# Substitutions in a minibinder against a DUF433 protein

The target is a DUF433 domain-containing protein from Acidobacteriota.

Target sequence: MVAMAELATTLPAPLKVWDDGTIRVGSSRVLLDLVVYHFKQGATAEQIQHSFPSLCLRDVYGSIFYYLEHTEEIETYLVERERQGDEMERQIRNDHGATILQKRLEERRAKQLG

Starting binder sequence: QEPFKNYEEMMEFAEKAGEKLAKEKGYSTKVALFPQFKGMKKQILKIYDNEGNPKAIFIPADSTPEEVEELLEELLQ

The two are predicted to dock like this:
């Protein structure tokens, strides 16, 4: 016989804020950004879990639930994440050394495909 | 060398390789992973030198392990 005293009505969100200010899912390094991106493109939780095998399905659903409950706050966070990425992309393009390396890799990849 | 099977595998490899190489050269490492919504084709790895200045590279999402190591070696030269 299994006895339950009460139904649990709250569960902690499967999200953690890392030292770099990013929100990650479960015990993984997977960014909440990526889960939300795929969800907004119409992916099911099962499709998302398949794309990020380190996540369990529970944490994918929990992340989506959290987003739906806190949509404005998460969207504000995602806008700032995109701004940071755009700024970093601009910095990388201004670095001649990184540009040269990127060109060499693009040339190698084209040769492999060609 | 074959590309990574998925995004997650590539990111784990890049972080581990970056941390190892940075430690050998006396840098600290923090990975800044910025999904590029314009196609999700590349990621940015950020490494901080001993003075806290960021160094960063693009890592194409279809990079091989050898290509990631070459990027890191050149970045940290």
């Amino acid at each position: 016989m299994v006895a339950m005293a009460e139904l649990a009505t709250t569960l902690p969100a499967p999200l953690k804020v890392w030292d770099d200010g990013t929100i990650r899912v479960g015990s993984s390094r997977v960014l909440l950004d990526l889960v939300v991106y795929h969800f907004k493109q119409g992916a099911t939780a099962e499709q998302i879990q398949h794309s990020f095998p380190s996540l369990c399905l529970r944490d994918v659903y929990g992340s989506i639930f959290y987003y739906l409950e806190h949509t404005e706050e998460i969207e504000t966070y995602l806008v700032e994440r995109e701004r940071q990425g755009d700024e970093m992309e601009r910095q990388i393009r201004n670095d001649h050394g990184a540009t040269i390396l990127q060109k060499r890799l693009e040339e190698r990849r084209a040769k492999q495909l060609g | 060398q074959e590309p990574f099977k998925n995004y997650e595998e590539m990111m784990e490899f890049a972080e581990k390789a970056g941390e190892k190489l940075a430690k050998e050269k006396g840098y600290s490492t923090k990975v800044a992973l910025f999904p590029q919504f314009k196609g999700m084709k590349k990621q940015i790895l950020k490494i901080y030198d001993n003075e806290g200045n960021p160094k960063a590279i693009f890592i194409p999402a279809d990079s091989t392990p050898e290509e990631v190591e070459e990027l890191l070696e050149e970045l940290l030269q």

All structures and binding changes here are computed from modelled interfaces, and none is measured.

## The loop after the first strand

The first design puts lysine in place of the binder's Phe37 and phenylalanine in place of Met40. The starting binder has no reliably modelled position on the target, so neither old residue has assignable contacts. With these substitutions in place, predicted binding rises, and this design becomes the running best. Lys37 finds no stable partner, while Phe40 rests against target Leu34 and Tyr37. An aromatic ring plausibly anchors the loop on this hydrophobic patch, though the two effects cannot be separated.

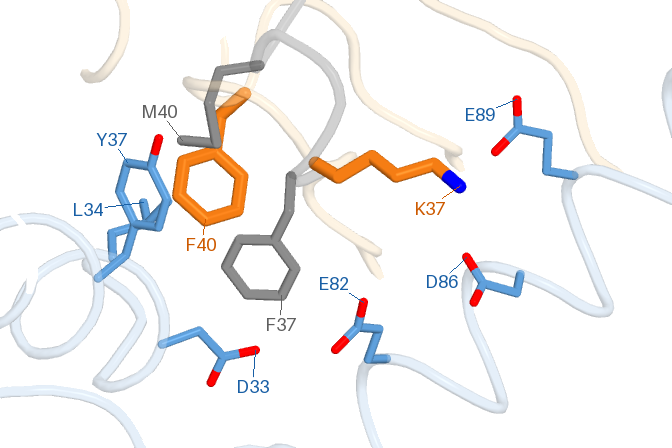
Lysine and phenylalanine in place of Phe37 and Met40, near target Leu34 and Tyr37, with old side chains gray, new ones orange and target residues blue. Throughout, dashed lines are the polar contacts of just the one model drawn; the text follows the consensus of the predictions, so the two can differ.

## The helices and the sheet

The next design has tryptophan in place of Glu15, leucine in place of Pro35, glutamine in place of Pro60 and histidine in place of Asp62. On the target, Glu15 pairs with Arg24 and Arg29, Pro35 touches Leu31 and Leu34, Pro60 touches Leu105, and Asp62 pairs with Arg109. For this variant, predicted binding deteriorates sharply. No dependable arrangement of the complex emerges, perhaps because both acidic residues lose the charge that suits their arginine partners.

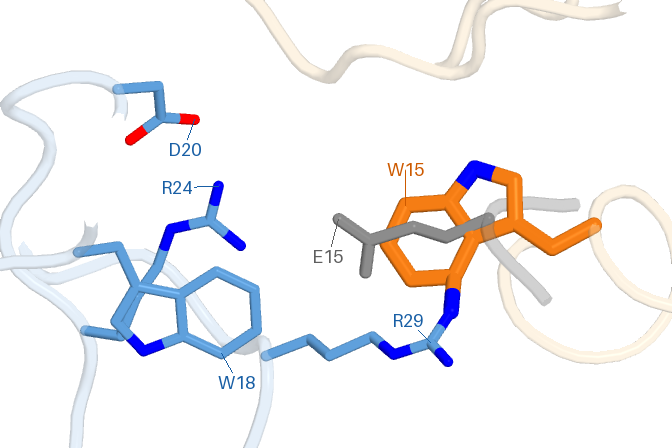
Tryptophan in place of Glu15, with target Trp18, Asp20, Arg24 and Arg29.

Methionine in place of Leu33 is combined with arginine in place of both Glu67 and Glu70. The Leu33 backbone hydrogen-bonds to target Arg81, and the glutamates form salt bridges with target Arg109 and Arg108, respectively. This combination greatly weakens the modelled interaction. The binder again cannot be placed with confidence. Positive charges facing arginines are a likely cause, although Met33 may contribute.

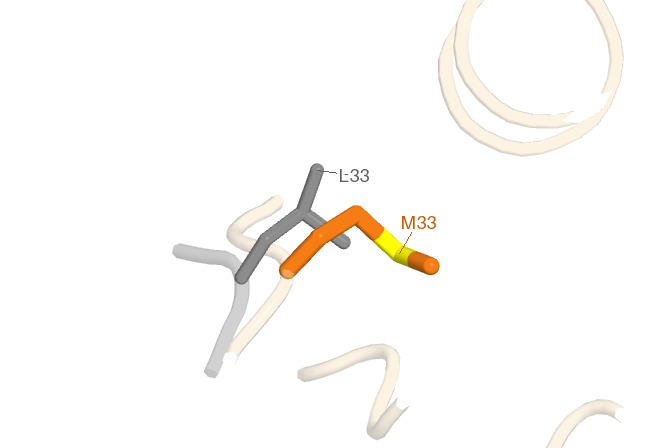
Methionine in place of Leu33, with no target residue near enough to draw.

Another design carries glutamate in place of Gln1, which has no lasting target contact, and proline in place of Ala56, which touches target Ile92. Once these substitutions are made, the binder is expected to bind more loosely. Its placement becomes uncertain, leaving no contacts to explain the loss or assign it to either position.

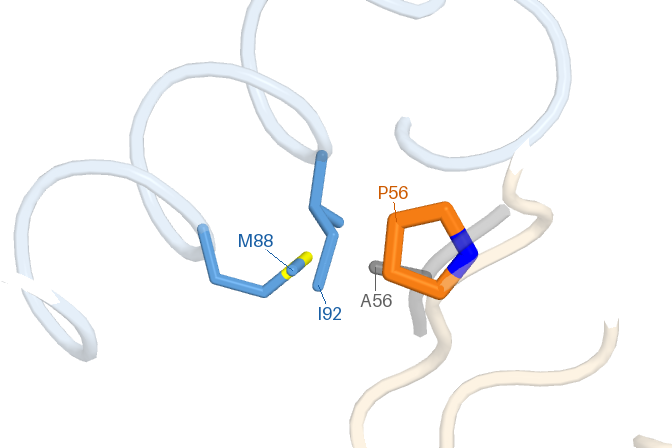
Proline in place of Ala56, beside target Met88 and Ile92.

Leucine in place of Phe34 comes with glutamate in place of Lys42. Phe34 lies against target Arg81, Gln84 and Gly85, while Lys42 sits near the like charge of target Arg93. For this pair, computed binding is lower, and the complex is poorly defined. Leucine may cover the target helix less well than a flat ring, outweighing any relief of charge repulsion.

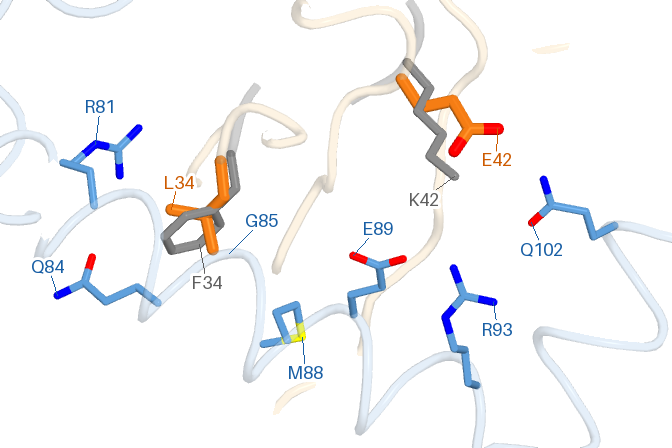
Leucine and glutamate in place of Phe34 and Lys42, with target Arg81, Gln84, Gly85 and Arg93.

The following design has valine in place of Lys46, proline in place of Ala56 and glutamate in place of Asp62. The old residues meet target Met88, Ile92 and Arg109, respectively. With all three in place, predicted binding rises, and they enter the running best.

Val46 keeps the Met88 contact, Pro56 touches both Met88 and Ile92, and the binder's Pro54 now reaches Met88 too. Glu62 retains the salt bridge and adds a backbone hydrogen bond to Arg109. A fuller nonpolar surface around Met88 may explain the gain, but proline cannot take sole credit, having also appeared in a weaker design.

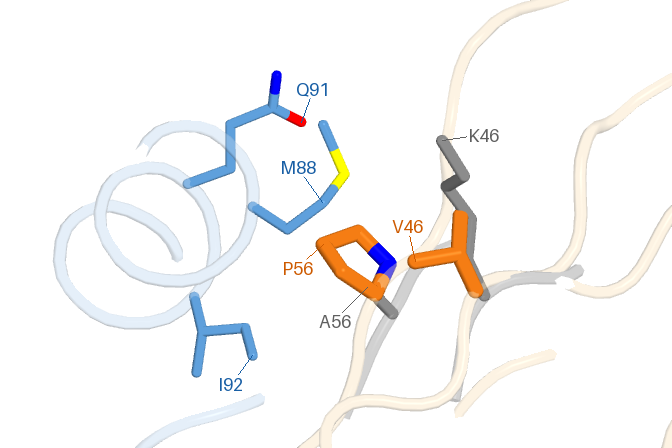
Proline and valine in place of Ala56 and Lys46, with target Met88, Gln91 and Ile92.

Tyrosine in place of Glu15 is paired with serine in place of Leu71. Glu15 bridges target Arg24 and Arg29, and Leu71 contacts target Leu101 and Leu105. For this variant, binding probably deteriorates in the model. Tyr15 hydrogen-bonds to Arg24 and rests on Arg29 but cannot form salt bridges, while Ser71 reaches only Leu101. Lost charge pairing and reduced hydrophobic contact could both matter.

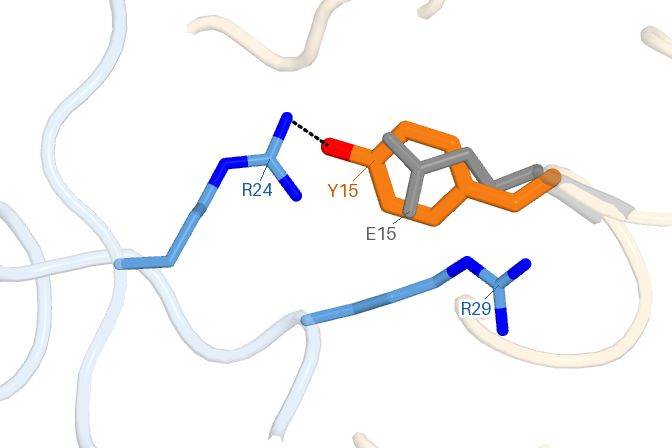
Tyrosine in place of Glu15, facing target Arg24 and Arg29.

## The loop before the second helix and the target's acidic patch

Aspartate in place of Glu62 restores the starting residue at a position that makes a salt bridge and a backbone hydrogen bond with target Arg109. This single substitution strengthens the predicted interaction and is carried forward. Both bonds persist and the binder's Leu71 loses contact with target Leu101, so the contacts do not explain the gain. The shorter side chain may suit the loop better, which suggests that Glu62 did not drive the earlier improvement.

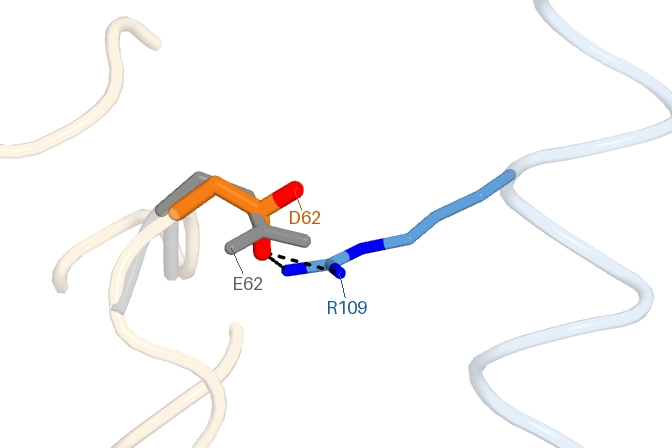
Aspartate in place of Glu62, beside target Arg109.

The next design puts arginine in place of Gln36, threonine in place of Ile57 and leucine in place of Ser63. Gln36 has no consistent partner, Ile57 grazes target Ile92 and Leu101, and Ser63 grazes target Arg109. Once these substitutions are made, the binder is predicted to bind about as before, and the running best stands.

On the target, Arg36 forms salt bridges with Glu82, Asp86 and Glu89, Thr57 hydrogen-bonds to Gln102, and Leu63 meets Leu105 and Arg109. These gains may be offset at the binder's first helix, where Glu8 leaves target Ser54 and Met11 leaves target Leu34.

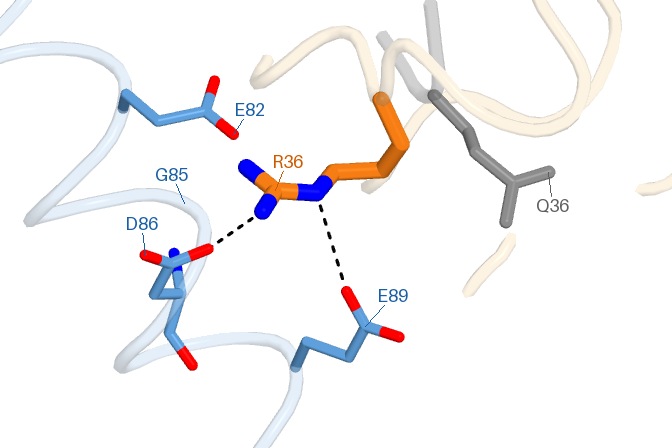
Arginine in place of Gln36, with target Glu82, Gly85, Asp86 and Glu89.

## The first strand and its surroundings

Isoleucine in place of Ala32 enlarges a residue with no persistent target contact. For this substitution, computed binding is lower. Ile32 reaches target Asp20, but the binder's Lys37 stops packing against target Tyr37, Phe58 leaves target Arg93, and Asp62 loses its backbone hydrogen bond. The added bulk may shift the binder, and a nonpolar group gains little from touching an acid.

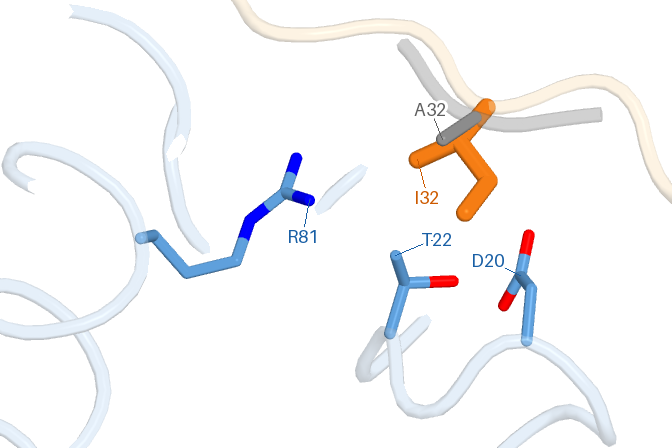
Isoleucine in place of Ala32, near target Asp20, Thr22 and Arg81.

A further design has serine in place of Glu2, tyrosine in place of Phe34 and arginine in place of Gln36. Of the old residues only Phe34 holds steady contacts, with target Arg81, Gln84, Gly85 and Met88. With these substitutions in place, predicted binding falls. Tyr34 keeps those contacts and hydrogen-bonds to Gln84, Arg36 bridges to the acidic patch, and Ser2 stays free. The binder's Phe58 loses target Arg93, but the contacts offer no clear explanation.

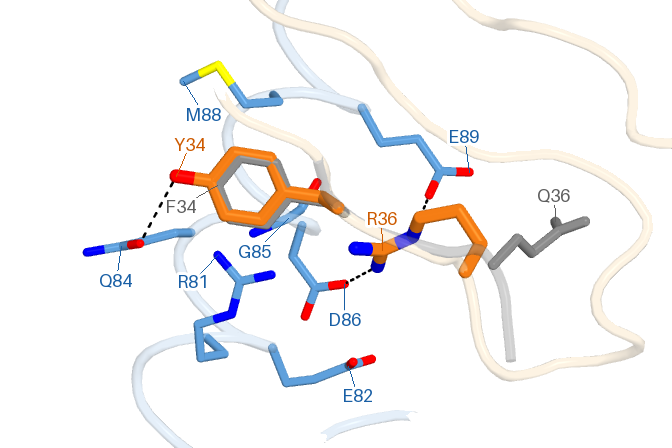
Tyrosine and arginine in place of Phe34 and Gln36, along the target helix from Arg81 to Glu89.

Valine in place of Leu33 is joined by proline in place of Lys37 and alanine in place of Pro56. Leu33 and Lys37 make backbone hydrogen bonds to target Arg81 and Tyr37, respectively, and Pro56 covers target Met88 and Ile92. For this variant, modelled binding probably deteriorates. Both hydrogen bonds survive, but Ala56 touches only Ile92. Thinner packing around Met88 is one possible cause, and the other substitutions may also disturb the binder's shape.

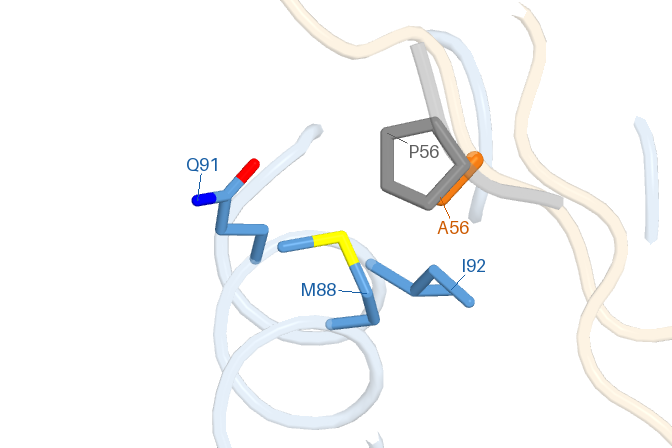
Alanine in place of Pro56, with target Met88, Gln91 and Ile92.

Tyrosine in place of Phe34 is next combined with leucine in place of Ser63. Phe34 lies along the target helix from Arg81 to Met88, and Ser63 just brushes target Arg109. The pair weakens the predicted interaction. Tyr34 again hydrogen-bonds to target Gln84, and Leu63 settles on target Leu105. These added contacts do not account for the decline.

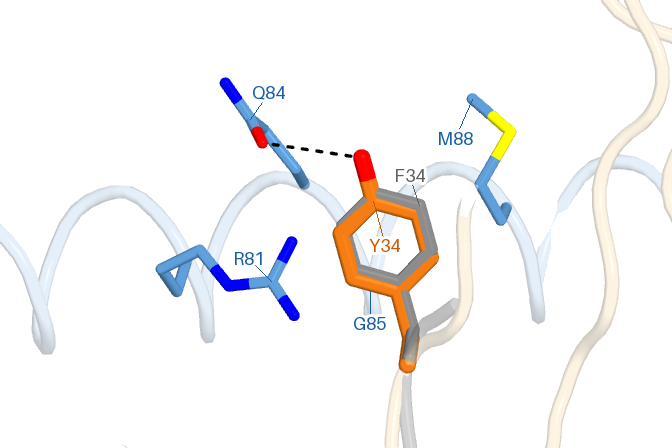
Tyrosine in place of Phe34, against target Arg81, Gln84, Gly85 and Met88.

Leucine in place of Pro35 alters a residue seated on target Leu31 and Leu34. Once this substitution is made, the binder is expected to bind more loosely. Leu35 keeps both contacts and adds target Asp33, but the binder's Lys37 and Phe40 stop packing against target Tyr37 and His38, respectively. Proline's rigid ring may help position the loop that follows.

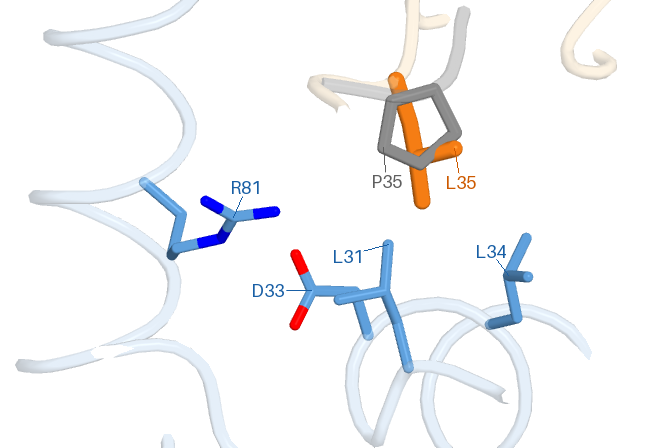
Leucine in place of Pro35, with target Leu31, Asp33, Leu34 and Arg81.

## The target's arginines and long helix

Glutamine in place of Glu15 accompanies valine in place of Ile57 and leucine in place of Phe58. On the target, Glu15 pairs with Arg24 and Arg29, Ile57 skims Ile92 and Leu101, and Phe58 contacts Glu89, Ile92, Arg93 and Gln102. For this design, computed binding is lower. Gln15 offers the arginines only neutral hydrogen bonds, while Val57 and Leu58 scarcely reach the target. Losing either the charge or the broad aromatic surface could be responsible.

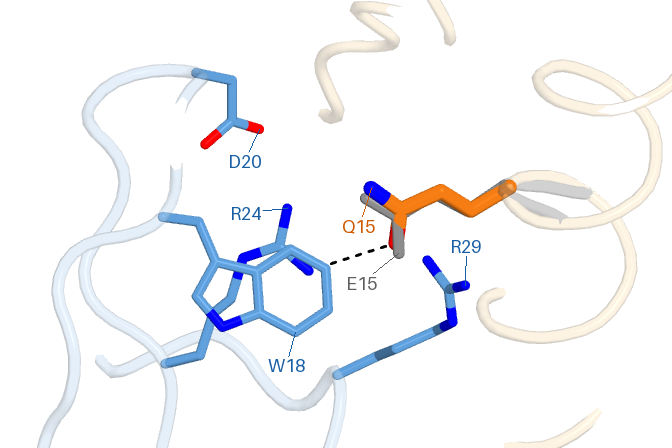
Glutamine in place of Glu15, with target Trp18, Asp20, Arg24 and Arg29.

Phenylalanine in place of Leu33 changes a residue whose target contact is a backbone hydrogen bond to Arg81. With this substitution in place, predicted binding falls steeply. The bond remains, but the binder's Met11 moves from target Leu34 toward Arg29 and Val30, and Phe40 loses target His38. Leucine's shape may fit the binder's own packing, which would also agree with the weaker designs containing methionine or valine here.

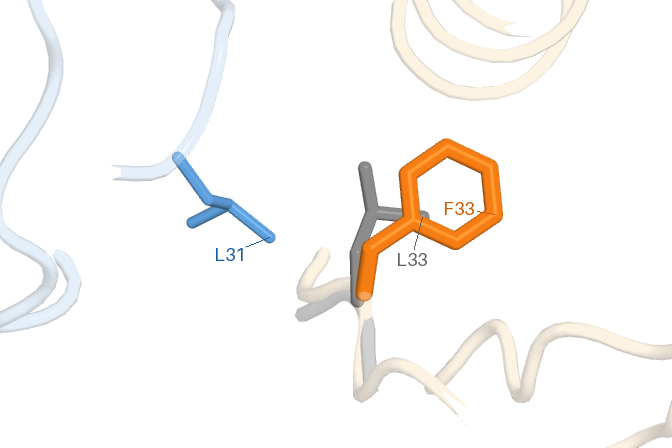
Phenylalanine in place of Leu33, near target Leu31.

Another design combines tyrosine in place of Phe34, arginine in place of Gln36, proline in place of Lys38 and glutamate in place of Lys42. Phe34 rests on the target helix around Gly85, Gln36 lacks a stable partner, Lys38 grazes target Tyr37, and Lys42 is near target Arg93. For this variant, modelled binding probably improves, and it becomes the running best.

Tyr34 hydrogen-bonds to target Gln84, and Arg36 pairs with target Glu82, Asp86 and Glu89. Pro38 still only grazes Tyr37, and Glu42 makes no steady contact but removes a like-charge pairing. Since Tyr34 and Arg36 also occur together in a weaker design, the gain may depend on a stiffer loop, reduced repulsion or both.

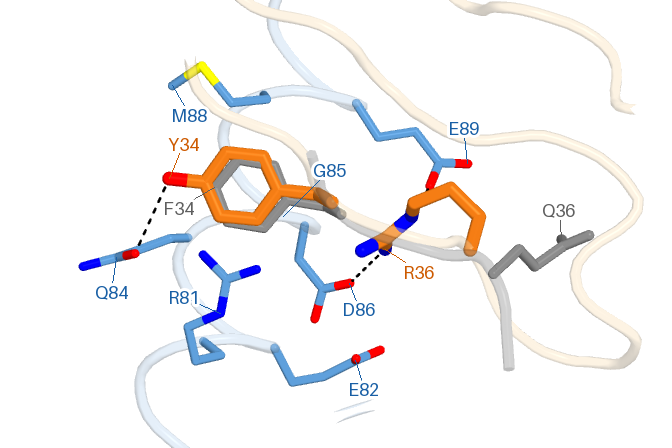
Tyrosine and arginine in place of Phe34 and Gln36, with target Glu82, Gln84, Asp86 and Glu89.

## The whole interface

That last design is the best overall, with a confidently modelled interface and far stronger predicted binding than the start. It carries Tyr34, Arg36, Lys37, Pro38, Phe40, Glu42, Val46 and Pro56.

Final binder sequence: QEPFKNYEEMMEFAEKAGEKLAKEKGYSTKVALYPRKPGFKEQILVIYDNEGNPKPIFIPADSTPEEVEELLEELLQ

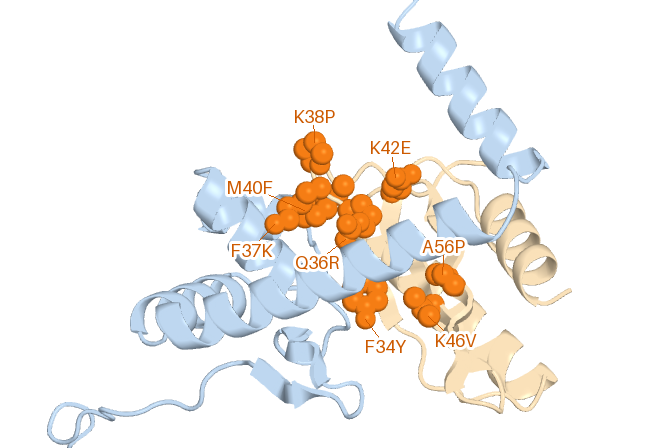
The final complex, with the target pale blue, the binder pale orange and side chains that differ from the start as orange spheres.

The predictions favor nonpolar cover for two target patches. Binder Tyr7, Met11, Pro35 and Phe40 gather around target Leu34, with Phe40 extending to Tyr37. Binder Ile44, Val46, Pro54, Pro56 and Phe58 cover target Met88 and Ile92, beside an aromatic ring at position 34.

Around these patches, the predictions favor complementary charge: glutamate at binder position 15 for target Arg24 and Arg29, and aspartate over glutamate at 62, near target Arg109. Arginine at 36 matches the target's acidic patch, but accompanies a predicted gain only alongside Pro38 and Glu42.

The predictions disfavor enlarging Ala32, replacing Pro35 with leucine and, especially, replacing Leu33 with phenylalanine. Designs that neutralize Glu15, shrink the aromatic residues at 34 or 58, or put arginines at 67 and 70 also fare worse, though each includes other substitutions. Extra contacts alone are a poor guide to predicted binding on this target.